Engineer: The target is a capsular polysaccharide synthesis protein from Alteromonadaceae, possibly just one domain of it.

Target sequence: MIPKVIVQFWNTADIPEDVAELMETWKQHNPDFRHLVFDFEQAASFIEVKYGAKIRDLFLSAALPAMQSDIFRVAYCLAKGGFYIDAGTRCKAPLESHMPTDGSLLLMRKWHGGIWNGMIACEANQPELQKIWDKIIHNLKARETQDVWQVTGPKSFNQVVNHSKEGSKIQVVEQKDIAFFDIVSDLKYKANHWSEVQKTQNIFK

Starting minibinder, 82 residues: MTKLGEKVYKEELAKANAAADEIAANAPGKSKEEVKSLFLSYMLSMFARIMAQVNEEDYLYIAKVLDHKMEVRMQRALRKLD

The predicted pose of the binder on its target:
């Protein structure tokens, strides 16, 4: 079964008030879940323990917070299982009844047809998530592009989902059918979107 | 992204900004559900136009970026109705 853990990421220990209010909604609606929030240093330590120093160094090389979050969420769910959700989301109902019980990787498809990597739920060592992780690690080593979406973002998710066969352990829920949370994109805390930042900043450090 | 993808992105971004401005300007007097419906209807039409013009990889990248930008515009417009 999927562990009853909600995991989120915020790259600094100082969490903006509006984001903290959103994180609280996940606690309020899921009181029997453990709630974990990792910052950059905690994520690096977790990755070193679970994957070794070489993989930790790849994580440390990610310059943008969105890129750091992209790596950590997959690393965490692959190693421990549970329910990862982006910090910019409002919980509206208990999540437990929505989690697969057959070993499937739970993902959401956005209105535009692409897989959203902001929600991941699975058991530890889930085979399809392993494929996604392997693609991300390959991309971090290859460094063939300065595009976050391609290196650590949804591209690897889309590839695995689009090439999955009948009977694969992937459960994709359409965005129109998601009832237990909302994505909150207009936050009081403003950060430039990664697609703008990567135009003028090296994504590797 | 291909040169065609960059051209389509710039054109659709301009159209999306103009559409968001118009929906927001006409939002007073409408319900939140009506405003959400107007944004979603525009976005689905926009995604279809882009899908018809570019390869799948460019489509998914452009659509993800424009989806985010329009969600911000929509949520901002909805907040002003409170």
């Amino acid at each position: 079964m999927i562990p009853k853990v909600i995991v989120q990421f915020w790259n600094t220990a100082d969490i903006p008030e509006d984001v903290a209010e959103l994180m609280e909604t996940w606690k309020q609606h899921n009181p029997d879940f453990r709630h974990l929030v990792f910052d950059f240093e905690q994520a690096a330590s977790f990755i070193e323990v679970k994957y070794g120093a070489k993989i930790r160094d790849l994580f440390l090389s990610a310059a943008l917070p969105a890129m750091q979050s992209d790596i950590f969420r997959v690393a965490y769910c692959l190693a421990k299982g549970g329910f990862y959700i982006d910090a910019g989301t409002r919980c509206k109902a208990p999540l437990e009844s929505h989690m697969p019980t057959d070993g499937s990787l739970l993902l959401m498809r956005k209105w535009h047809g692409g897989i959203w990597n902001g929600m991941i739920a699975c058991e530890a060592n889930q085979p399809e998530l392993q494929k996604i992780w392997d693609k991300i690690i390959h991309n971090l080593k290859a460094r063939e592009t300065q595009d976050v979406w391609q290196v650590t973002g949804p591209k690897s998710f889309n590839q695995v989902v689009n090439h999955s066969k009948e009977g694969s352990k992937i459960q994709v829920v359409e965005q129109k059918d998601i009832a237990f949370f909302d994505i909150v994109s207009d936050l009081k805390y403003k950060a430039n979107h990664w697609s703008e930042v990567q135009k003028t900043q090296n994504i590797f450090k | 992204m291909t040169k065609l993808g960059e051209k389509v992105y710039k054109e659709e971004l301009a159209k999306a900004n103009a559409a968001a401005d118009e929906i927001a300007a006409n939002a007073p007097g409408k319900s939140k559900e009506e405003v959400k419906s107007l944004f979603l209807s525009y976005m689905l039409s926009m995604f279809a136009r882009i899908m018809a013009q570019v390869n799948e990889e460019d489509y998914l990248y452009i659509a993800k970026v424009l989806d985010h930008k329009m969600e911000v515009r929509m949520q901002r417009a909805l907040r002003k109705l409170d």

Where do they meet?

Analyst: The site spans the target's loop from Lys110 to Gly114, a helix bearing Trp149, and the stretch from Ile183 to Gln198. The binder lays its third helix across these, while its second covers the target's Trp111. All structures and outcomes here are computed, not measured by experiment.

Engineer: Start with binder methionine 43 to lysine, in the second helix, where it has no steady target contact. Is predicted affinity enhanced over the starting design, our first reference?

Analyst: No, greatly diminished. Lysine makes no steady contact either, but the binder takes a different pose. A charge here may disturb the binder's own packing.

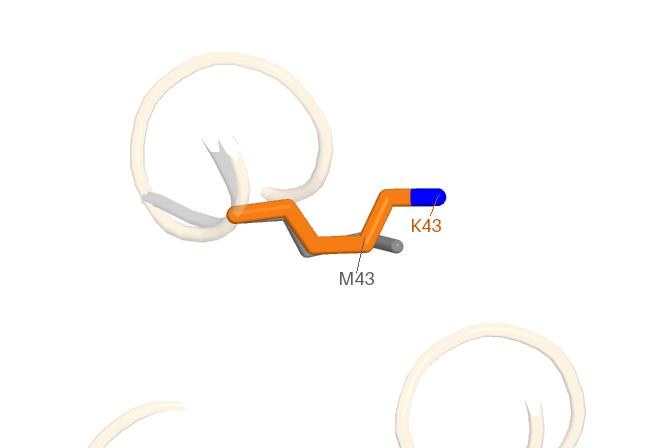
Methionine 43 to lysine, with the old binder laid onto the new pose and no target residue near enough to draw; close-ups show old side chains gray, new ones orange and target residues blue. Throughout, dashed lines are the polar contacts of just the one model drawn; a bond that most other predictions lack is treated as absent in the text.

Engineer: Methionine 74, in the third helix, also lacks steady contact. Is the methionine 74 to alanine variant a stronger predicted binder?

Analyst: Yes, stronger, and it becomes the reference. Alanine stays off the target too, so contacts don't explain the gain.

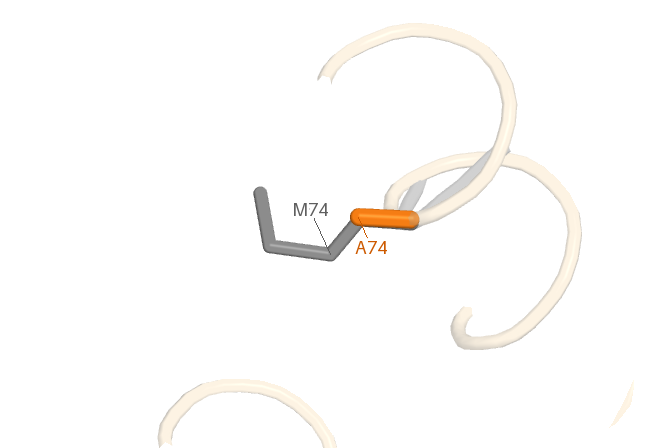
Methionine 74 to alanine, with no target residue close enough to draw.

Engineer: Glutamine 75 hydrogen-bonds to the target's backbone at Ile183, Ser185 and Asp186, and lies against Val184. Would glutamine 75 to valine leave predicted binding unaffected?

Analyst: No, it would drop sharply. Valine only grazes Ser185 and Asp186, and the binder's Tyr61 loses the target's Trp194 and Gln198. A short, nonpolar side chain cannot supply those backbone bonds, which likely anchor this end of the helix.

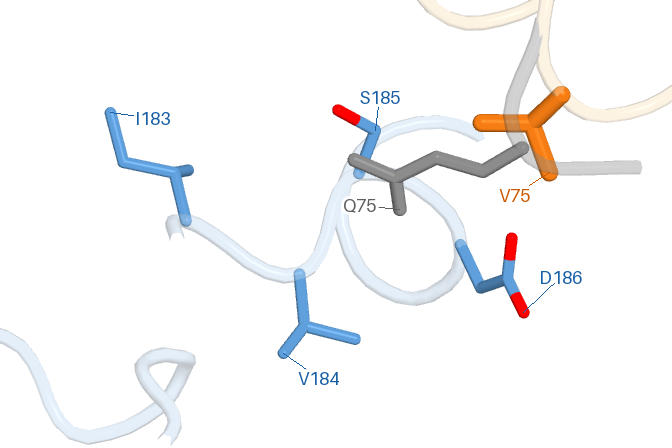
Glutamine 75 to valine, beside target Ile183, Val184, Ser185 and Asp186.

Engineer: Lysine 64 rests against the target's Trp149, Pro154 and Trp194. If I skip lysine 64 to aspartate, do I miss a better binder?

Analyst: Yes, it is predicted to bind better and becomes the reference. Aspartate hydrogen-bonds to the target's His112 and Trp149, and the binder's Tyr61 gains a bond to the target's Asp147. The carboxylate probably suits the ring NH groups of histidine and tryptophan, which a lysine amine cannot pair with so readily.

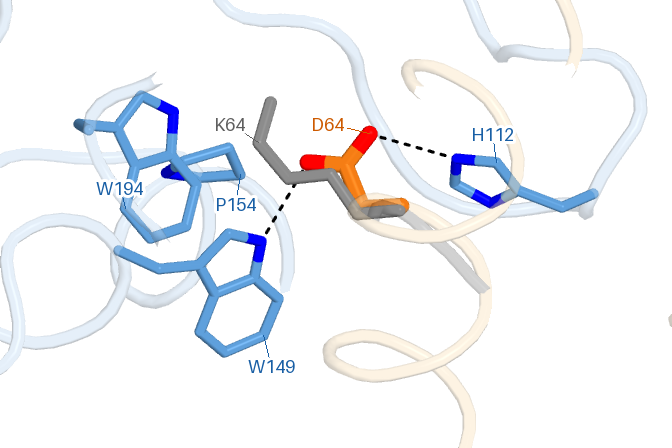
Lysine 64 to aspartate, among target His112, Trp149, Pro154 and Trp194.

Engineer: Its neighbor, alanine 63, sits against the target's His112. Does alanine 63 to glutamate enhance modelled affinity?

Analyst: No, it falls steeply. Glutamate still touches His112, but the binder's Asp64 loses its hold on that residue. A longer acid beside the aspartate probably crowds or repels it.

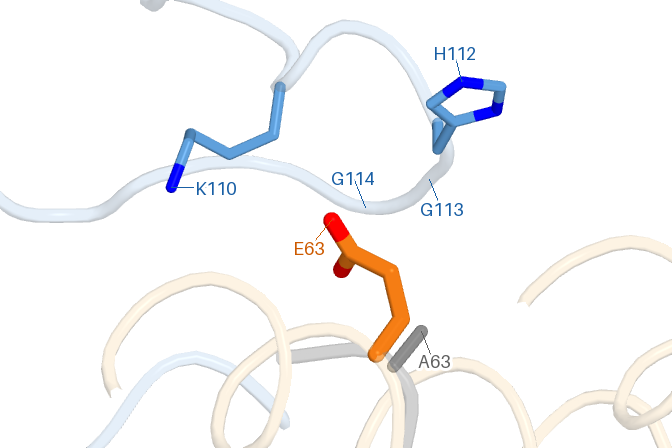
Alanine 63 to glutamate, near target Lys110, His112, Gly113 and Gly114.

Engineer: Alanine 77, further along, makes no lasting contact. Is alanine 77 to valine a stronger binder?

Analyst: No, it is predicted to bind about as well. Valine doesn't engage the target either, so the reference stands.

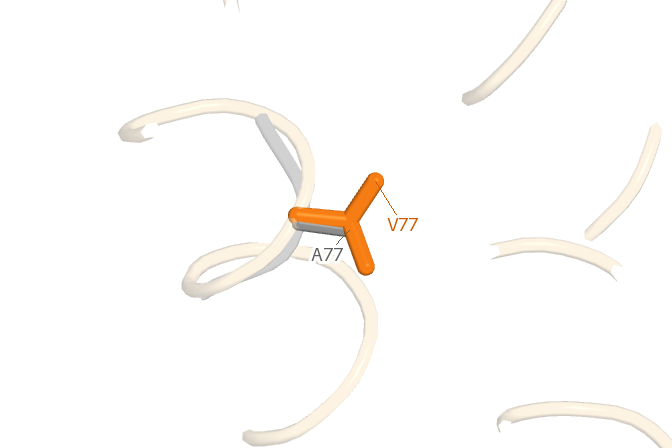
Alanine 77 to valine, with no target residue within drawing range.

Engineer: Leucine 60 leans on the target's Trp149 and Asn158. Would leucine 60 to tyrosine leave binding unaffected?

Analyst: Yes, essentially, in the prediction, so leucine stays. Tyrosine keeps Trp149 and trades Asn158 for Gly113 and Gly114. Either side chain apparently covers the tryptophan adequately.

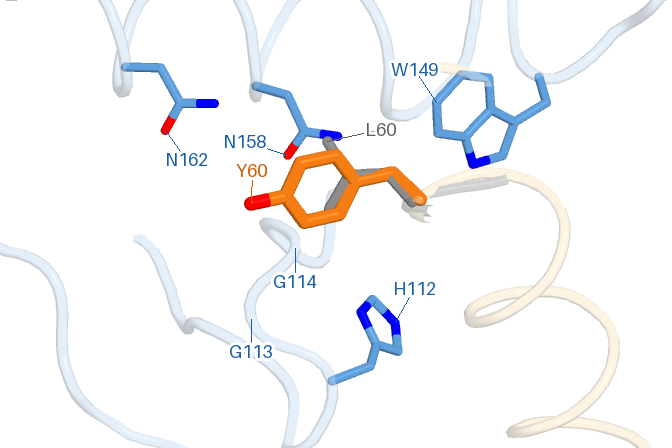
Leucine 60 to tyrosine, near target Gly113, Gly114, Trp149 and Asn158.

Engineer: Serine 37, in the second helix, has no steady partner on the target. Would omitting serine 37 to lysine cost us a better binder?

Analyst: No, predicted binding is about the same. Lysine finds no partner either, and serine stays.

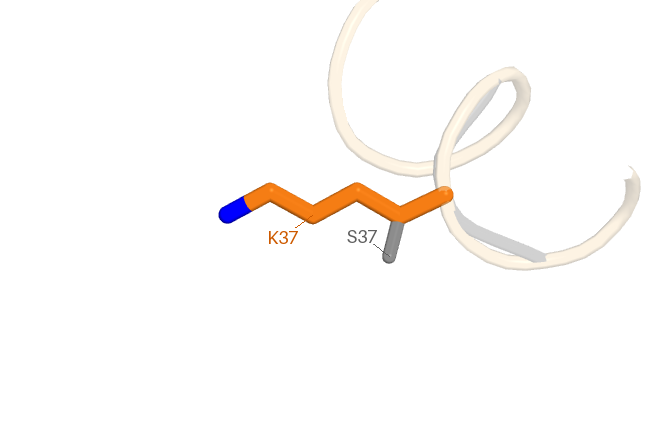
Serine 37 to lysine, with no target residue near enough to show.

Engineer: Now a combination: aspartate 64 to tyrosine, valine 65 to tyrosine and glutamine 75 to histidine. The aspartate bonds to the target's His112 and Trp149, the valine touches Ser195, and the glutamine holds the backbone around Ser185. Is predicted affinity enhanced?

Analyst: No, diminished. Tyr64 bonds to the target's Ile115 backbone and Asn158, and Tyr65 to Asp147 and Gln198. But the aspartate's bonds vanish, His75 keeps its backbone bond only to Ser185, and the binder's Tyr61 loses Trp194 and Gln198. The new contacts seem not to repay the losses, though no single swap can be blamed.

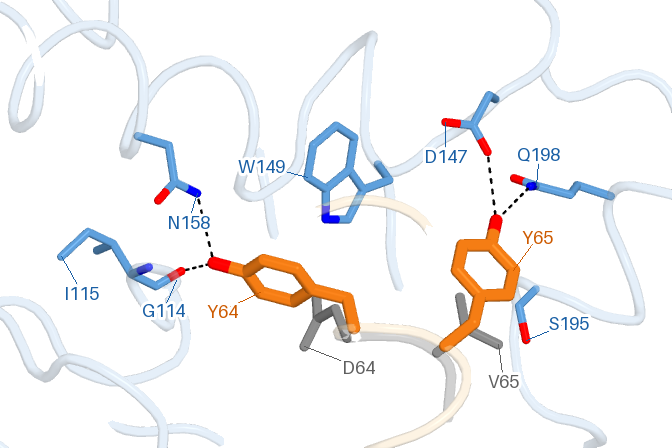
Aspartate 64 and valine 65 to tyrosine, near target Ile115, Asp147, Trp149, Asn158, Ser195 and Gln198.

Engineer: Lysine 3, in the first helix, makes no steady target contact. Does lysine 3 to glutamate give a stronger binder?

Analyst: No, it is expected to bind about as well. The reversed charge meets nothing on the target, and the reference is unchanged.

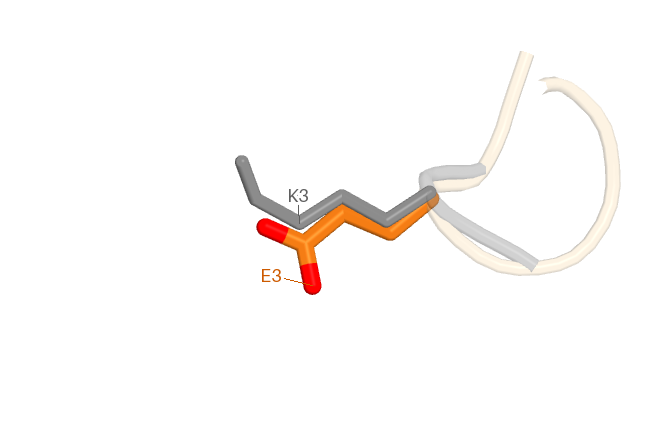
Lysine 3 to glutamate, with no target residue close enough to draw.

Engineer: Phenylalanine 47, in the second helix, lies against the target's Trp111 and His112. Would phenylalanine 47 to leucine leave binding unaffected?

Analyst: No, predicted binding would drop. Leucine touches both, but the binder's Leu40 slips off Trp111 and its Tyr59 stops packing against His112. That rearrangement may be the cost.

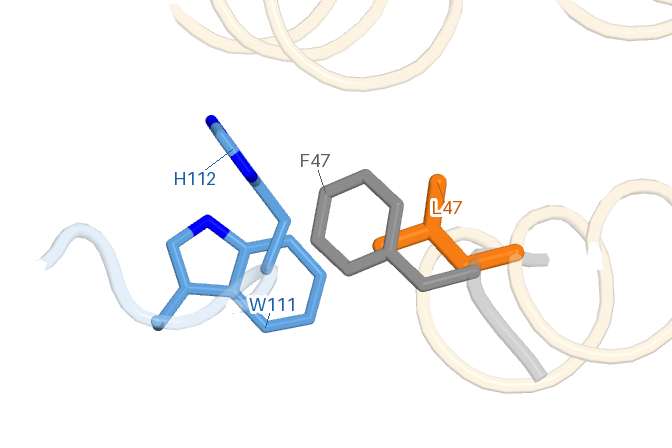
Phenylalanine 47 to leucine, beside target Trp111 and His112.

Engineer: From that same phenylalanine, would passing over phenylalanine 47 to asparagine mean missing a better binder?

Analyst: No, it is modelled to bind about the same, and phenylalanine stays. Asparagine merely brushes His112, while the salt bridge to the target's Lys110 passes from the binder's Asp67 to Glu71. So the ring seems dispensable, and leucine's drop is hard to blame on its loss alone.

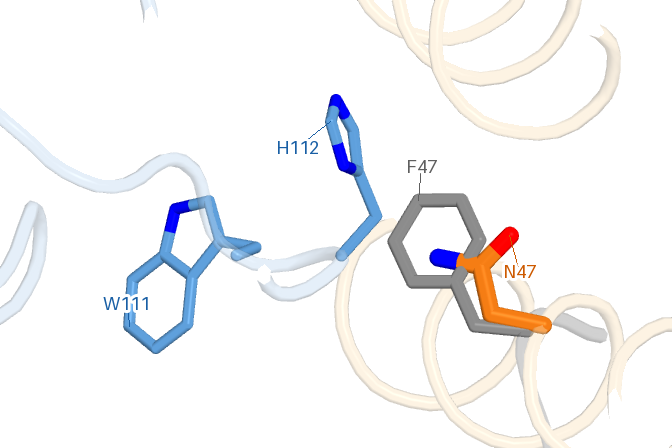
Phenylalanine 47 to asparagine, beside target Trp111 and His112.

Engineer: Take lysine 3 to glutamate, methionine 51 to lysine and valine 65 to isoleucine together. Only the valine has a steady contact, with the target's Ser195. Is predicted affinity enhanced?

Analyst: Yes, enhanced, and this variant becomes the reference. Ile65 reaches the target's Trp194 as well as Ser195, while Glu3 and Lys51 stay clear. Extra nonpolar contact with tryptophan is a plausible cause. Glu3 alone made little difference, but nothing separates Ile65 from Lys51.

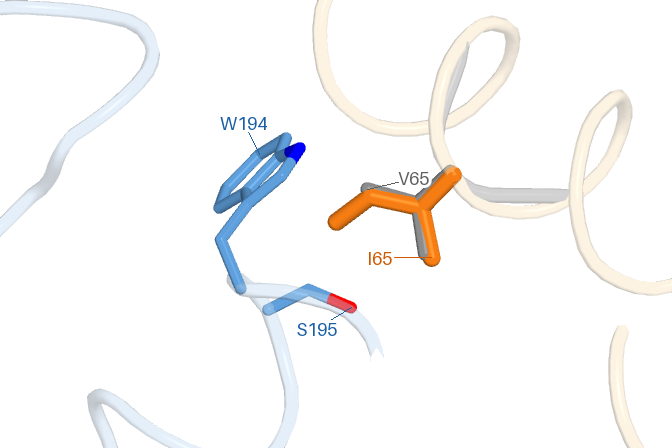
Valine 65 to isoleucine, against target Trp194 and Ser195.

Engineer: In this reference, glutamate 71 only skims the target's Ser185. Is glutamate 71 to tyrosine a stronger binder?

Analyst: No, predicted strength is similar, so it isn't kept. Tyrosine hydrogen-bonds to the target's Gln175, but the binder's Asp64 and Ile65 lose packing against His112 and Trp194, respectively. These changes may cancel.

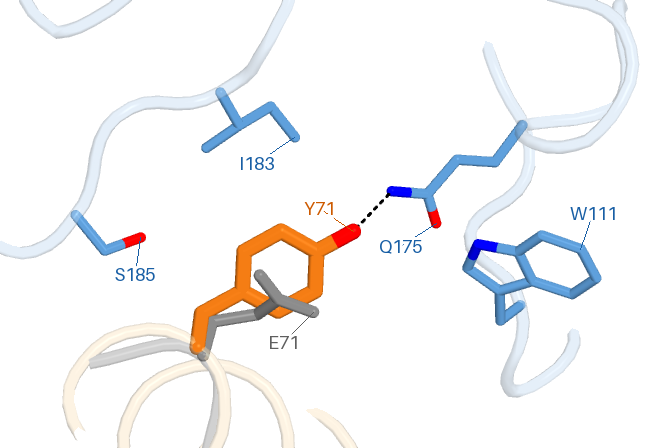
Glutamate 71 to tyrosine, near target Trp111, Gln175, Ile183 and Ser185.

Engineer: Valine 72 rests on the target's Ser185. Would valine 72 to phenylalanine leave binding unaffected?

Analyst: Yes, essentially, as computed, and valine stays. The ring reaches the target's Asp186, Lys190 and Ala191, but the binder's Arg76 loses its salt bridge to Asp186, and Ile65 leaves Trp194. It looks like an even trade.

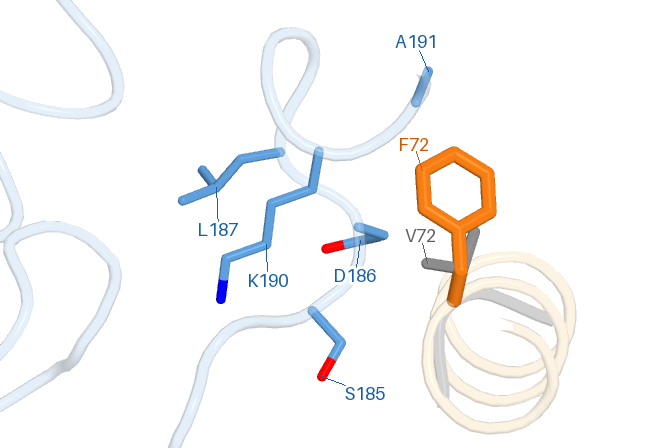
Valine 72 to phenylalanine, near target Ser185, Asp186, Lys190 and Ala191.

Engineer: Back to alanine 63, against the target's His112. Would dropping alanine 63 to glycine mean missing a better binder?

Analyst: No, predicted binding is about the same, so alanine remains. Glycine scarcely reaches His112, and the binder's Asp64 and Asp67 stop packing against it, though Asp64 keeps its hydrogen bond. Glutamate broke that bond, which may explain their different outcomes.

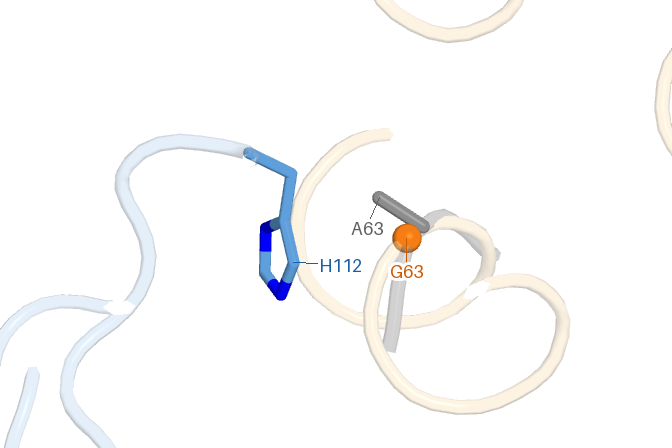
Alanine 63 to glycine, beside target His112.

Engineer: Which design is best overall?

Analyst: The one carrying Glu3, Lys51, Asp64, Ile65 and Ala74. It is predicted to bind far better than the start, with a confidently modelled interface.

Its sequence: MTELGEKVYKEELAKANAAADEIAANAPGKSKEEVKSLFLSYMLSMFARIKAQVNEEDYLYIADILDHKMEVRAQRALRKLD

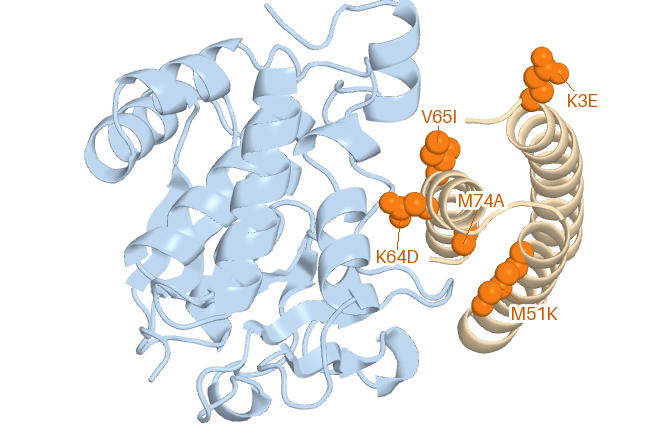
The final complex, with the target pale blue, the binder pale orange and side chains that differ from the start as orange spheres.

Engineer: So what does this target want from a binder?

Analyst: The predictions favor well-placed hydrogen bonds from the third helix: aspartate at 64 for the target's His112 and Trp149, and glutamine at 75 for the backbone around Ser185. They favor a small residue at 63, leucine or tyrosine at 60, alanine over methionine at 74, and possibly isoleucine at 65.

Other contacts persist but go untested. The binder's Leu40 and Leu44 cover the target's Trp111, and its Tyr61 lies against Trp149 and Trp194. Salt bridges join binder Glu57 to target Lys155, Asp67 to Lys110, Lys69 to Glu196, and Arg76 and Arg79 to Asp186.

The predictions disfavor lysine at 43, glutamate at 63, valine at 75 and, less severely, leucine at 47. Larger rings at 60, 71 and 72 bring no predicted gain, apparently because their new contacts come at the expense of existing ones.